Target, a DUF5606 domain-containing protein from Bacteroidales: MFERILTISGKPGLYRLLSQGRNMFIVEAVDATKKRMPVYNSDKVVMLDDIAIYTDTEEIPLREVFAKIQEKEGGVLPFDMKAATPEELVEYFESVMPDYDRERVYLTHIKKIYAWYNILVENGVVDFTQEEVAEEAAE

Starting nanobody, numbered sequentially along the chain: QVQLVESGGGLVQPGRSLRLSCAASGYISRLGLVAWYRQAPGKQRELVASILGDGTTYYADSVKGRFTISRDNGKNTVYLQMNSLKPEDTAVYYCNVNLNSYWGQGTQVTVSS

The two are predicted to dock like this:
């Protein structure tokens, strides 16, 4: 489920990759509307499972960052991002990722991680543990 | 960040087979969506086949029954088995991972007697 989640440049929110049609792919909005639309090769797409967060020593997959938040909170984040100060937002991220690379990971990235996490959890995408799959059909 | 290398192209006679490979390197430890495209001279690049992380496949009508896409997640490699090749299959073949906007050099497939 998480391996199918993507963002599209110029479009708000998150999308789930569903299927392929003629010269395009079909995605579904990760929200209450579940609106379906085409995505073409010319669209600028980023799969969330391709994102990594810099630390002092290595890169940590975004999926693992989400797993850490979920382990701590068991649900959505315990704060209102609109009411929290920049310092409070950074302090929380430090509690989850104490060795994150402060020179390459900015507050704008942190806010996006929080927003994405809440969207996913609110919509039932919670399989943040990487799947150890058998070789059957590239599963 | 991610490097894609296409290989396995060549010159073959009609009715023969080729197997294309797409190897990914870099940070990505697991291939998500992989798609094969082809572009003949003077034509637009077209989607030929794709495979999702869960193994779901798609084929263009022109290649159904002749081409098979498969993946080896342990090696970050995707294959395109091309059987019963026709002159119309002549093109440069490209792979693309996760709808990335970057393209490799491709691999030339020429089907001619």

All structures and outcomes were computed rather than measured, with each effect judged by comparing how a structure prediction model scored the interfaces.

## Design 1: I28Q/N98K

With I28Q/N98K, predicted affinity fell relative to the starting nanobody, which remained the parent. In the binder's CDR3, N98 had rested against target M47 and D50 and formed a hydrogen bond to D50, whereas I28 in CDR1 had only grazed that aspartate. The variant could not be placed confidently on the target, so its contacts were unknown, and neither change could be blamed alone.

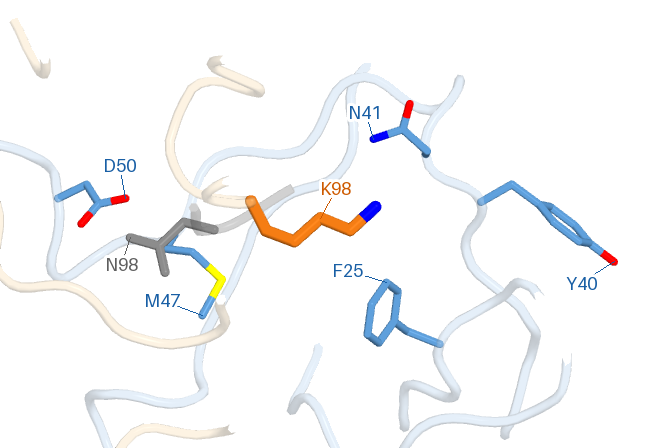
N98K laid onto the parent's pose near target M47 and D50, with the old side chain in gray, the new one in orange and target residues in blue. Only one of the repeated predictions is pictured each time, with dashes for its possible hydrogen bonds; the text follows the consensus of the predictions, so the two can differ.

## Design 2: G32H

G32H raised predicted affinity sharply and was carried forward in the new parent. The CDR1 glycine had made no consistent contact, but histidine packed against target E3, M47 and D49 and hydrogen-bonded to D49. Its ring probably suited this acidic patch by offering both a packing surface and a hydrogen-bond donor. The binder also shifted, bringing its S29 to the backbone of target D49, its L52 to target Q20 and its N73 to target E136.

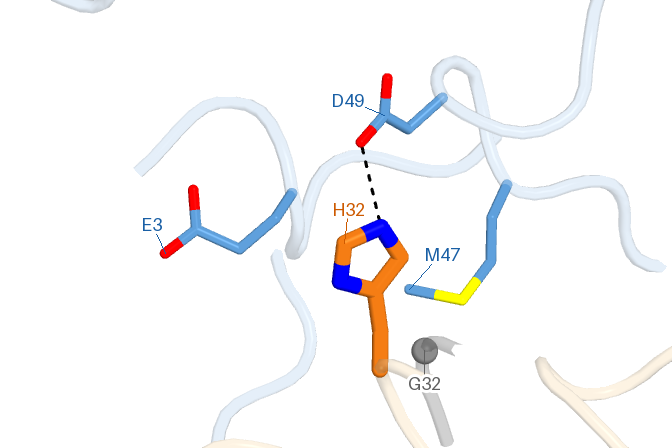
G32H beside target E3, M47 and D49.

## Design 3: L52F/N100R

The L52F/N100R design was far superior by the score and became the parent, retaining G32H. In CDR2, leucine had lain against target Q20, whereas phenylalanine spread across target R4, L17, L18, S19 and F25. In CDR3, arginine replaced an asparagine that had no stable partner and formed a salt bridge with target D50. Binder A35 also gained target F25, and binder L47 gained target Q20 and M24, although binder S29 lost its hydrogen bond. Broader aromatic packing and charge pairing were both plausible contributors, but their effects were not separated.

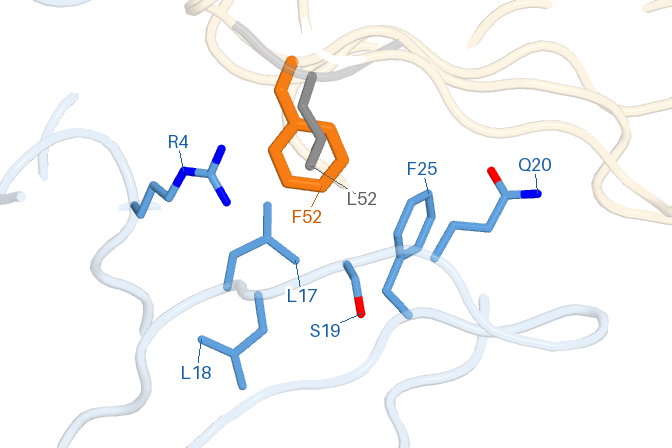
L52F among target R4, L17, L18, S19, Q20 and F25.

## Design 4: L99E

Predicted affinity fell steeply with L99E. The parent's CDR3 leucine had nestled against target F25 and V45, and no reliable arrangement of the complex emerged with glutamate. A likely reason was the cost of removing a carboxylate from water to set it against nonpolar side chains.

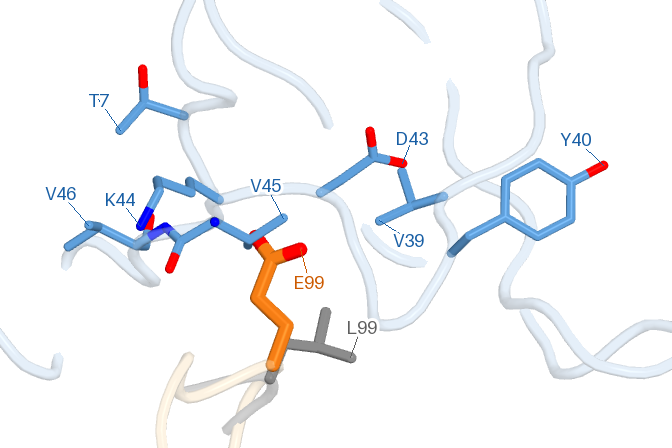
L99E laid onto the parent's pose, near target D43, K44 and V45.

## Design 5: L99H

L99H was far inferior to the parent by the score. The model could not settle on a placement once histidine replaced the leucine facing target F25 and V45. Since histidine is mostly uncharged, the result suggested that polarity or an ill-fitting shape was enough to disturb this hydrophobic site.

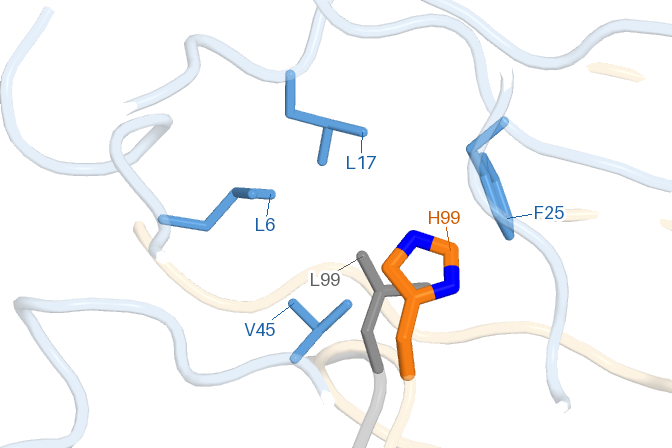
L99H superimposed on the parent's pose, with target L6, L17, F25 and V45.

## Design 6: D54Q

D54Q caused a large fall in predicted affinity. The CDR2 aspartate had formed a salt bridge with target R4, while the neutral glutamine found no lasting partner. The binder moved, and although its S101 reached target K44, its H32, A35 and L47 lost target M47, F25 and M24, respectively. The charge pair therefore appeared to help orient the whole binder.

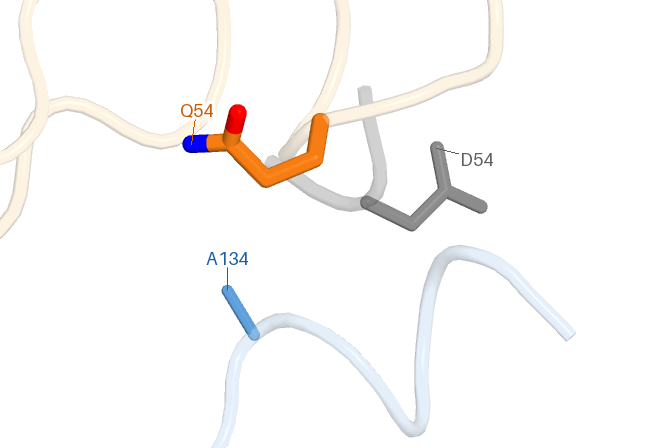
D54Q near target A134, with the parent laid onto the new pose.

## Design 7: L33F/G53D

By the score, L33F/G53D was greatly inferior. Binder L33 had contacted target L17 and F25; phenylalanine kept F25 but exchanged L17 for Q20. Binder position 53 stayed peripheral, brushing target E135 and E139 as glycine and E3 as aspartate. The pose shifted, adding some CDR1 contacts but breaking the backbone hydrogen bond between binder L47 and target N23. Either the added bulk or an acid near glutamates could have been responsible.

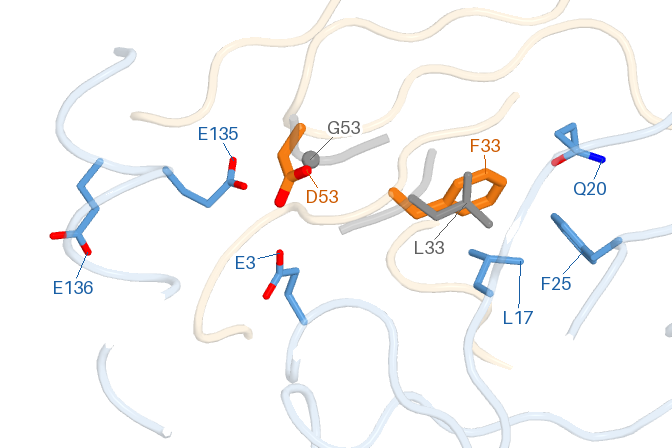
L33F/G53D with target E3, L17, Q20, F25, E135 and E136.

## Design 8: F52L/G53S

Predicted affinity dropped far below the parent's with F52L/G53S. The restored leucine touched target R4, L17 and Q20 but lacked the ring's reach to L18, S19 and F25, while serine only skimmed target E3 and R4. As the binder shifted, its A35 and L47 lost the packing gained in design 3. This was consistent with a useful role for the ring, although the accompanying loss of glycine prevented a clean attribution.

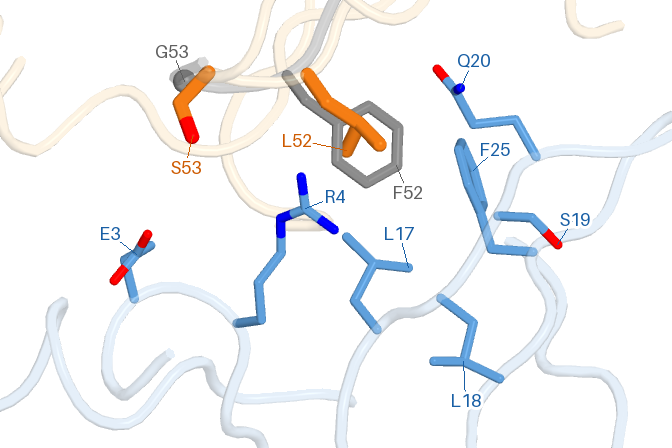
F52L/G53S against target E3, R4, L17 to Q20 and F25.

## Design 9: H32Y

H32Y proved inferior by the score. Tyrosine preserved histidine's packing with target E3 and D49 and the hydrogen bond to D49, but no longer touched target M47. Binder N98 and W103 also lost packing against target D50 and N41, respectively. The hydrogen bond thus seemed to be only part of what histidine offered, with its smaller ring probably fitting the site better.

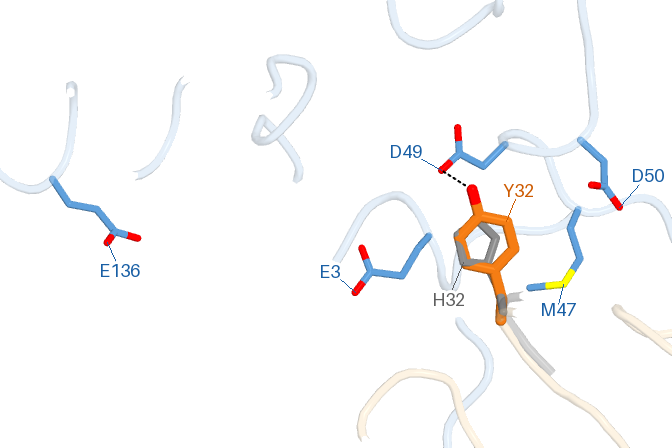
H32Y beside target E3, M47, D49 and D50.

## Design 10: L99S

With L99S, predicted affinity fell heavily. The leucine that had met target F25 and V45 gave way to a short polar side chain, and the binder's placement became uncertain. Serine was unlikely to cause crowding, so the simplest explanation shared with glutamate and histidine was the loss of hydrophobic packing.

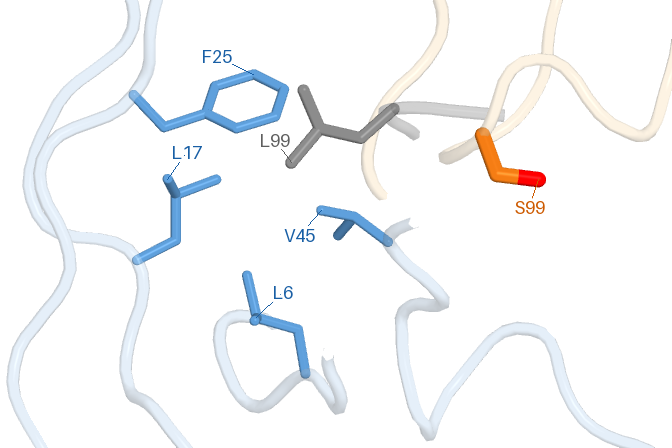
L99S with target L6, L17, F25 and V45.

## Design 11: R30I/Y58T

R30I/Y58T was inferior by a wide margin in the score. Binder R30 had formed a salt bridge with target D49, and binder Y58 had covered target S19 and Q20; their replacements made only glancing contact with D49 and Q20. The binder shifted, gaining framework contacts with target Q20, G21 and R22 while its H32 left target M47 and its L33 left target L17 and F25. This design alone could not apportion the loss.

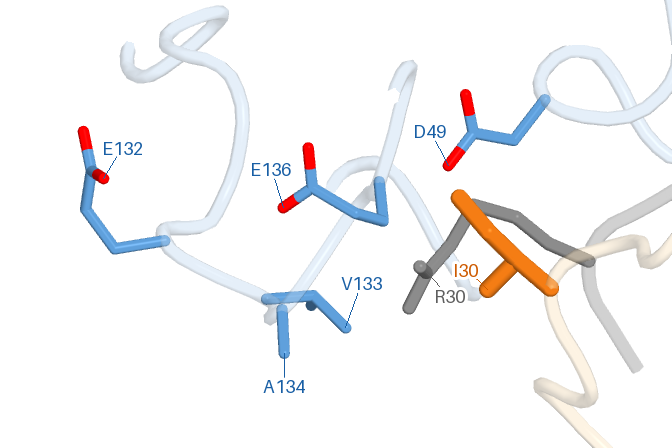
R30I near target D49, E132, V133, A134 and E136.

## Design 12: D54K

A steep fall in predicted affinity followed D54K. The salt bridge to target R4 disappeared, lysine made no persistent contact, and in the altered pose binder F52 lost target L18 and F25. Repulsion from the arginine may have contributed, but neutral glutamine had also been very costly, pointing to the missing negative charge as the common cause.

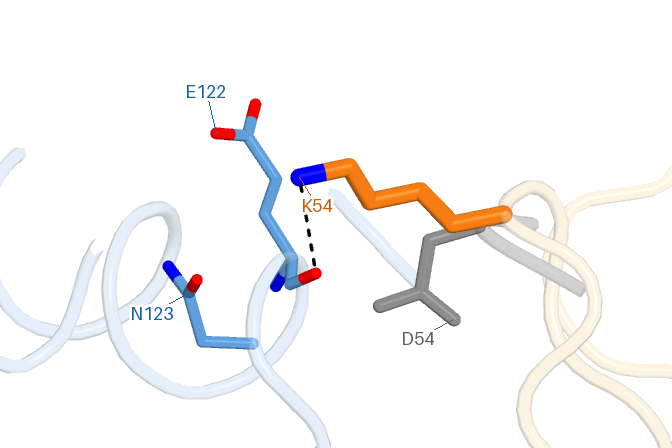
D54K near target E122 and N123, with the parent laid onto the new pose.

## Design 13: Y58L

Y58L lowered predicted affinity. Leucine contacted target S19 and Q20 just as the CDR2 tyrosine had, so its own partners did not explain the result. The cost may have been indirect, since binder F52 lost target F25 and binder R30 came close to the similarly charged target R63.

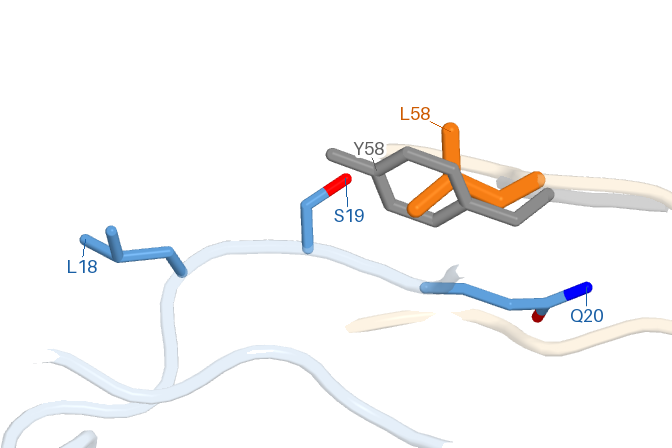
Y58L alongside target L18, S19 and Q20.

## Design 14: L31A/Y58V

The L31A/Y58V design was inferior by the score. Binder position 31 had no regular partner before or after, while valine kept target Q20 but lost S19. Binder H32 and A35 lost target M47 and F25, respectively, and binder S50 lost its backbone hydrogen bond to target Q20. Given design 13, removing the tyrosine was the likelier cause, although L31A could have altered the shape of CDR1.

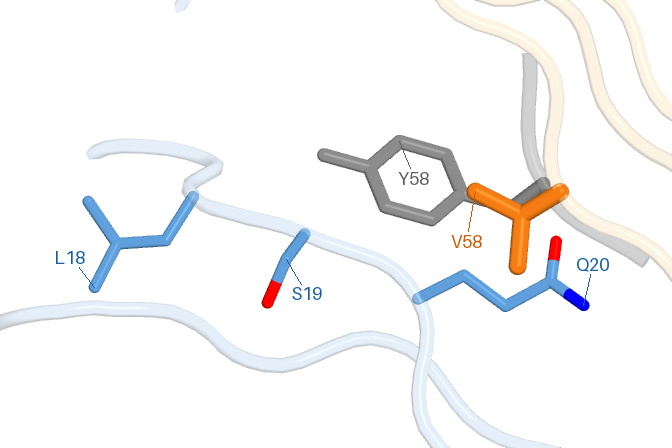
Y58V alongside target L18, S19 and Q20.

## Design 15: R30S

R30S left predicted affinity essentially unchanged, and the parent was kept. Serine gave up the salt bridge to target D49 and only lightly touched D49 and D50, with no contacts altered elsewhere. This bridge therefore appeared dispensable, suggesting that the fall in design 11 had come from Y58T, from isoleucine itself or from their combination.

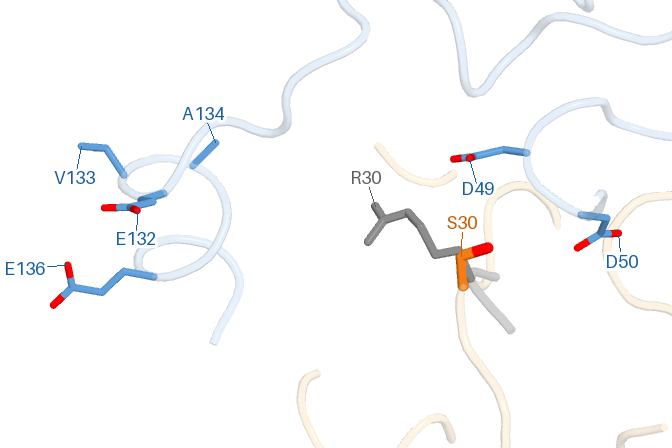
R30S near target D49, D50, E132 and E136.

## Design 16: A35R/N98M

Predicted affinity fell sharply with A35R/N98M. Binder A35 had sat against target F25, and binder N98 had engaged target M47 and D50, but the variant yielded no trustworthy pose. Arginine may have been too large and charged for the alanine's place, and methionine could not donate asparagine's hydrogen bond. Either change might have sufficed.

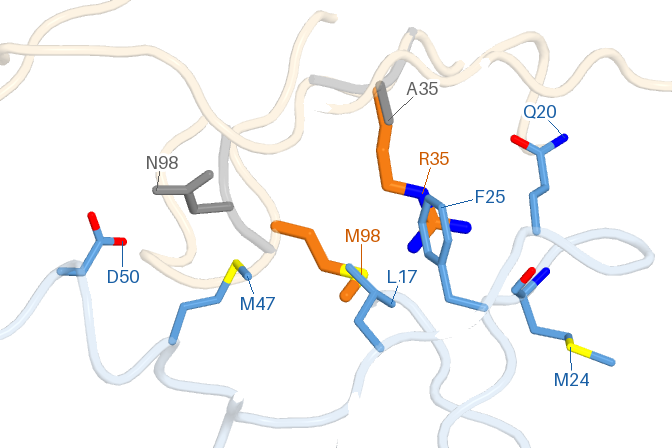
A35R/N98M laid onto the parent's pose, with target L17, Q20, F25, M47 and D50.

## Design 17: N98R

N98R was far inferior by the score. Asparagine had packed against target M47 and hydrogen-bonded to target D50, whereas the arginine variant could not be positioned with confidence. Although arginine can pair with aspartate, its length probably exceeded the available space, a reading also compatible with the lysine in design 1.

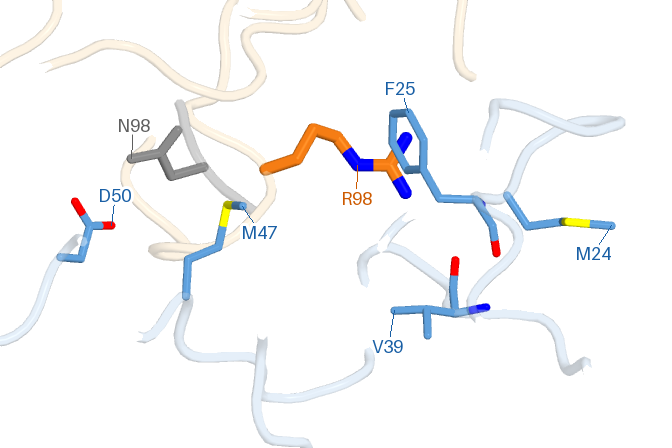
N98R superimposed on the parent's pose, among target M24, F25, V39, M47 and D50.

## Design 18: N98W

N98W produced a large fall in predicted affinity. With tryptophan replacing the asparagine at target M47 and D50, the model found no dependable binding arrangement. Every replacement tried here was larger than asparagine, and each left the pose uncertain, alone or in combination, which suggested a confined site suited to a compact polar residue.

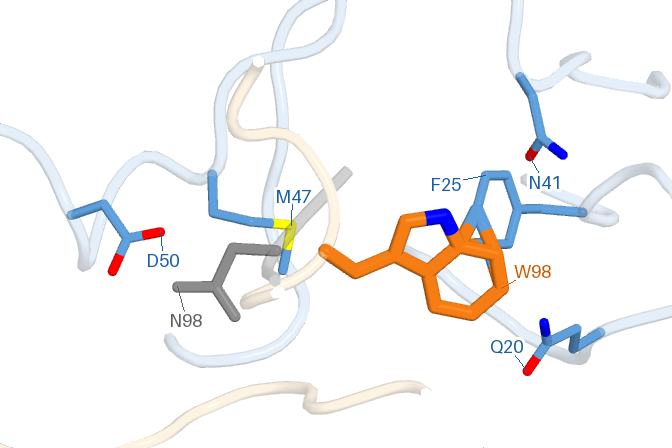
N98W among target Q20, F25, N41, M47 and D50.

## The final design and the target's preferences

The best design overall was design 3, which carried G32H/L52F/N100R. It was far superior to the starting nanobody by the score, and its interface was predicted with confidence.

Final sequence: QVQLVESGGGLVQPGRSLRLSCAASGYISRLHLVAWYRQAPGKQRELVASIFGDGTTYYADSVKGRFTISRDNGKNTVYLQMNSLKPEDTAVYYCNVNLRSYWGQGTQVTVSS

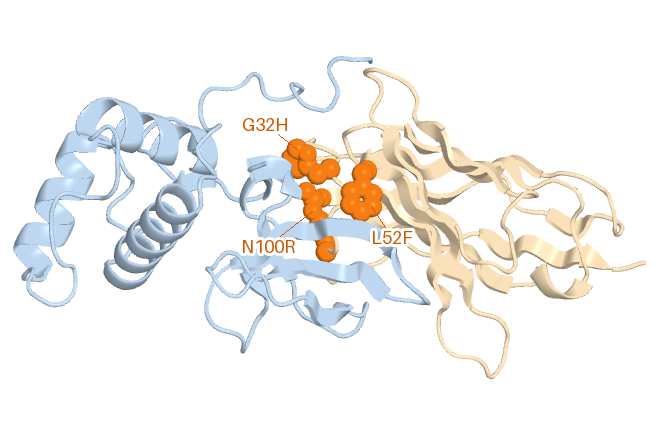
The final complex, with the target in pale blue, the binder in pale orange and side chains that differ from the start as orange spheres.

The predictions favored hydrophobic coverage of the target strands bearing L17, F25 and V45. The binder supplied this through leucine at 99 and, on less isolated evidence, phenylalanine at 52, leucine at 33 and a small alanine at 35. Tyrosine was preferred at binder position 58, over target S19 and Q20. Binder L47 and S50 added hydrogen bonds to target N23 and Q20, and binder Y37 and W103 met target N41, although these positions were never varied.

Around this core, the predictions favored well-fitted polar side chains on the binder: histidine at 32 for target D49, aspartate at 54 for target R4 and asparagine at 98 for target D50. Binder R100 also paired with target D50 and may have helped, whereas binder R30 could give way to serine without evident cost. The changes to avoid, as modelled, were polar or charged residues at binder position 99, loss of the negative charge at 54, larger side chains at 98 and smaller, nonaromatic ones at 58.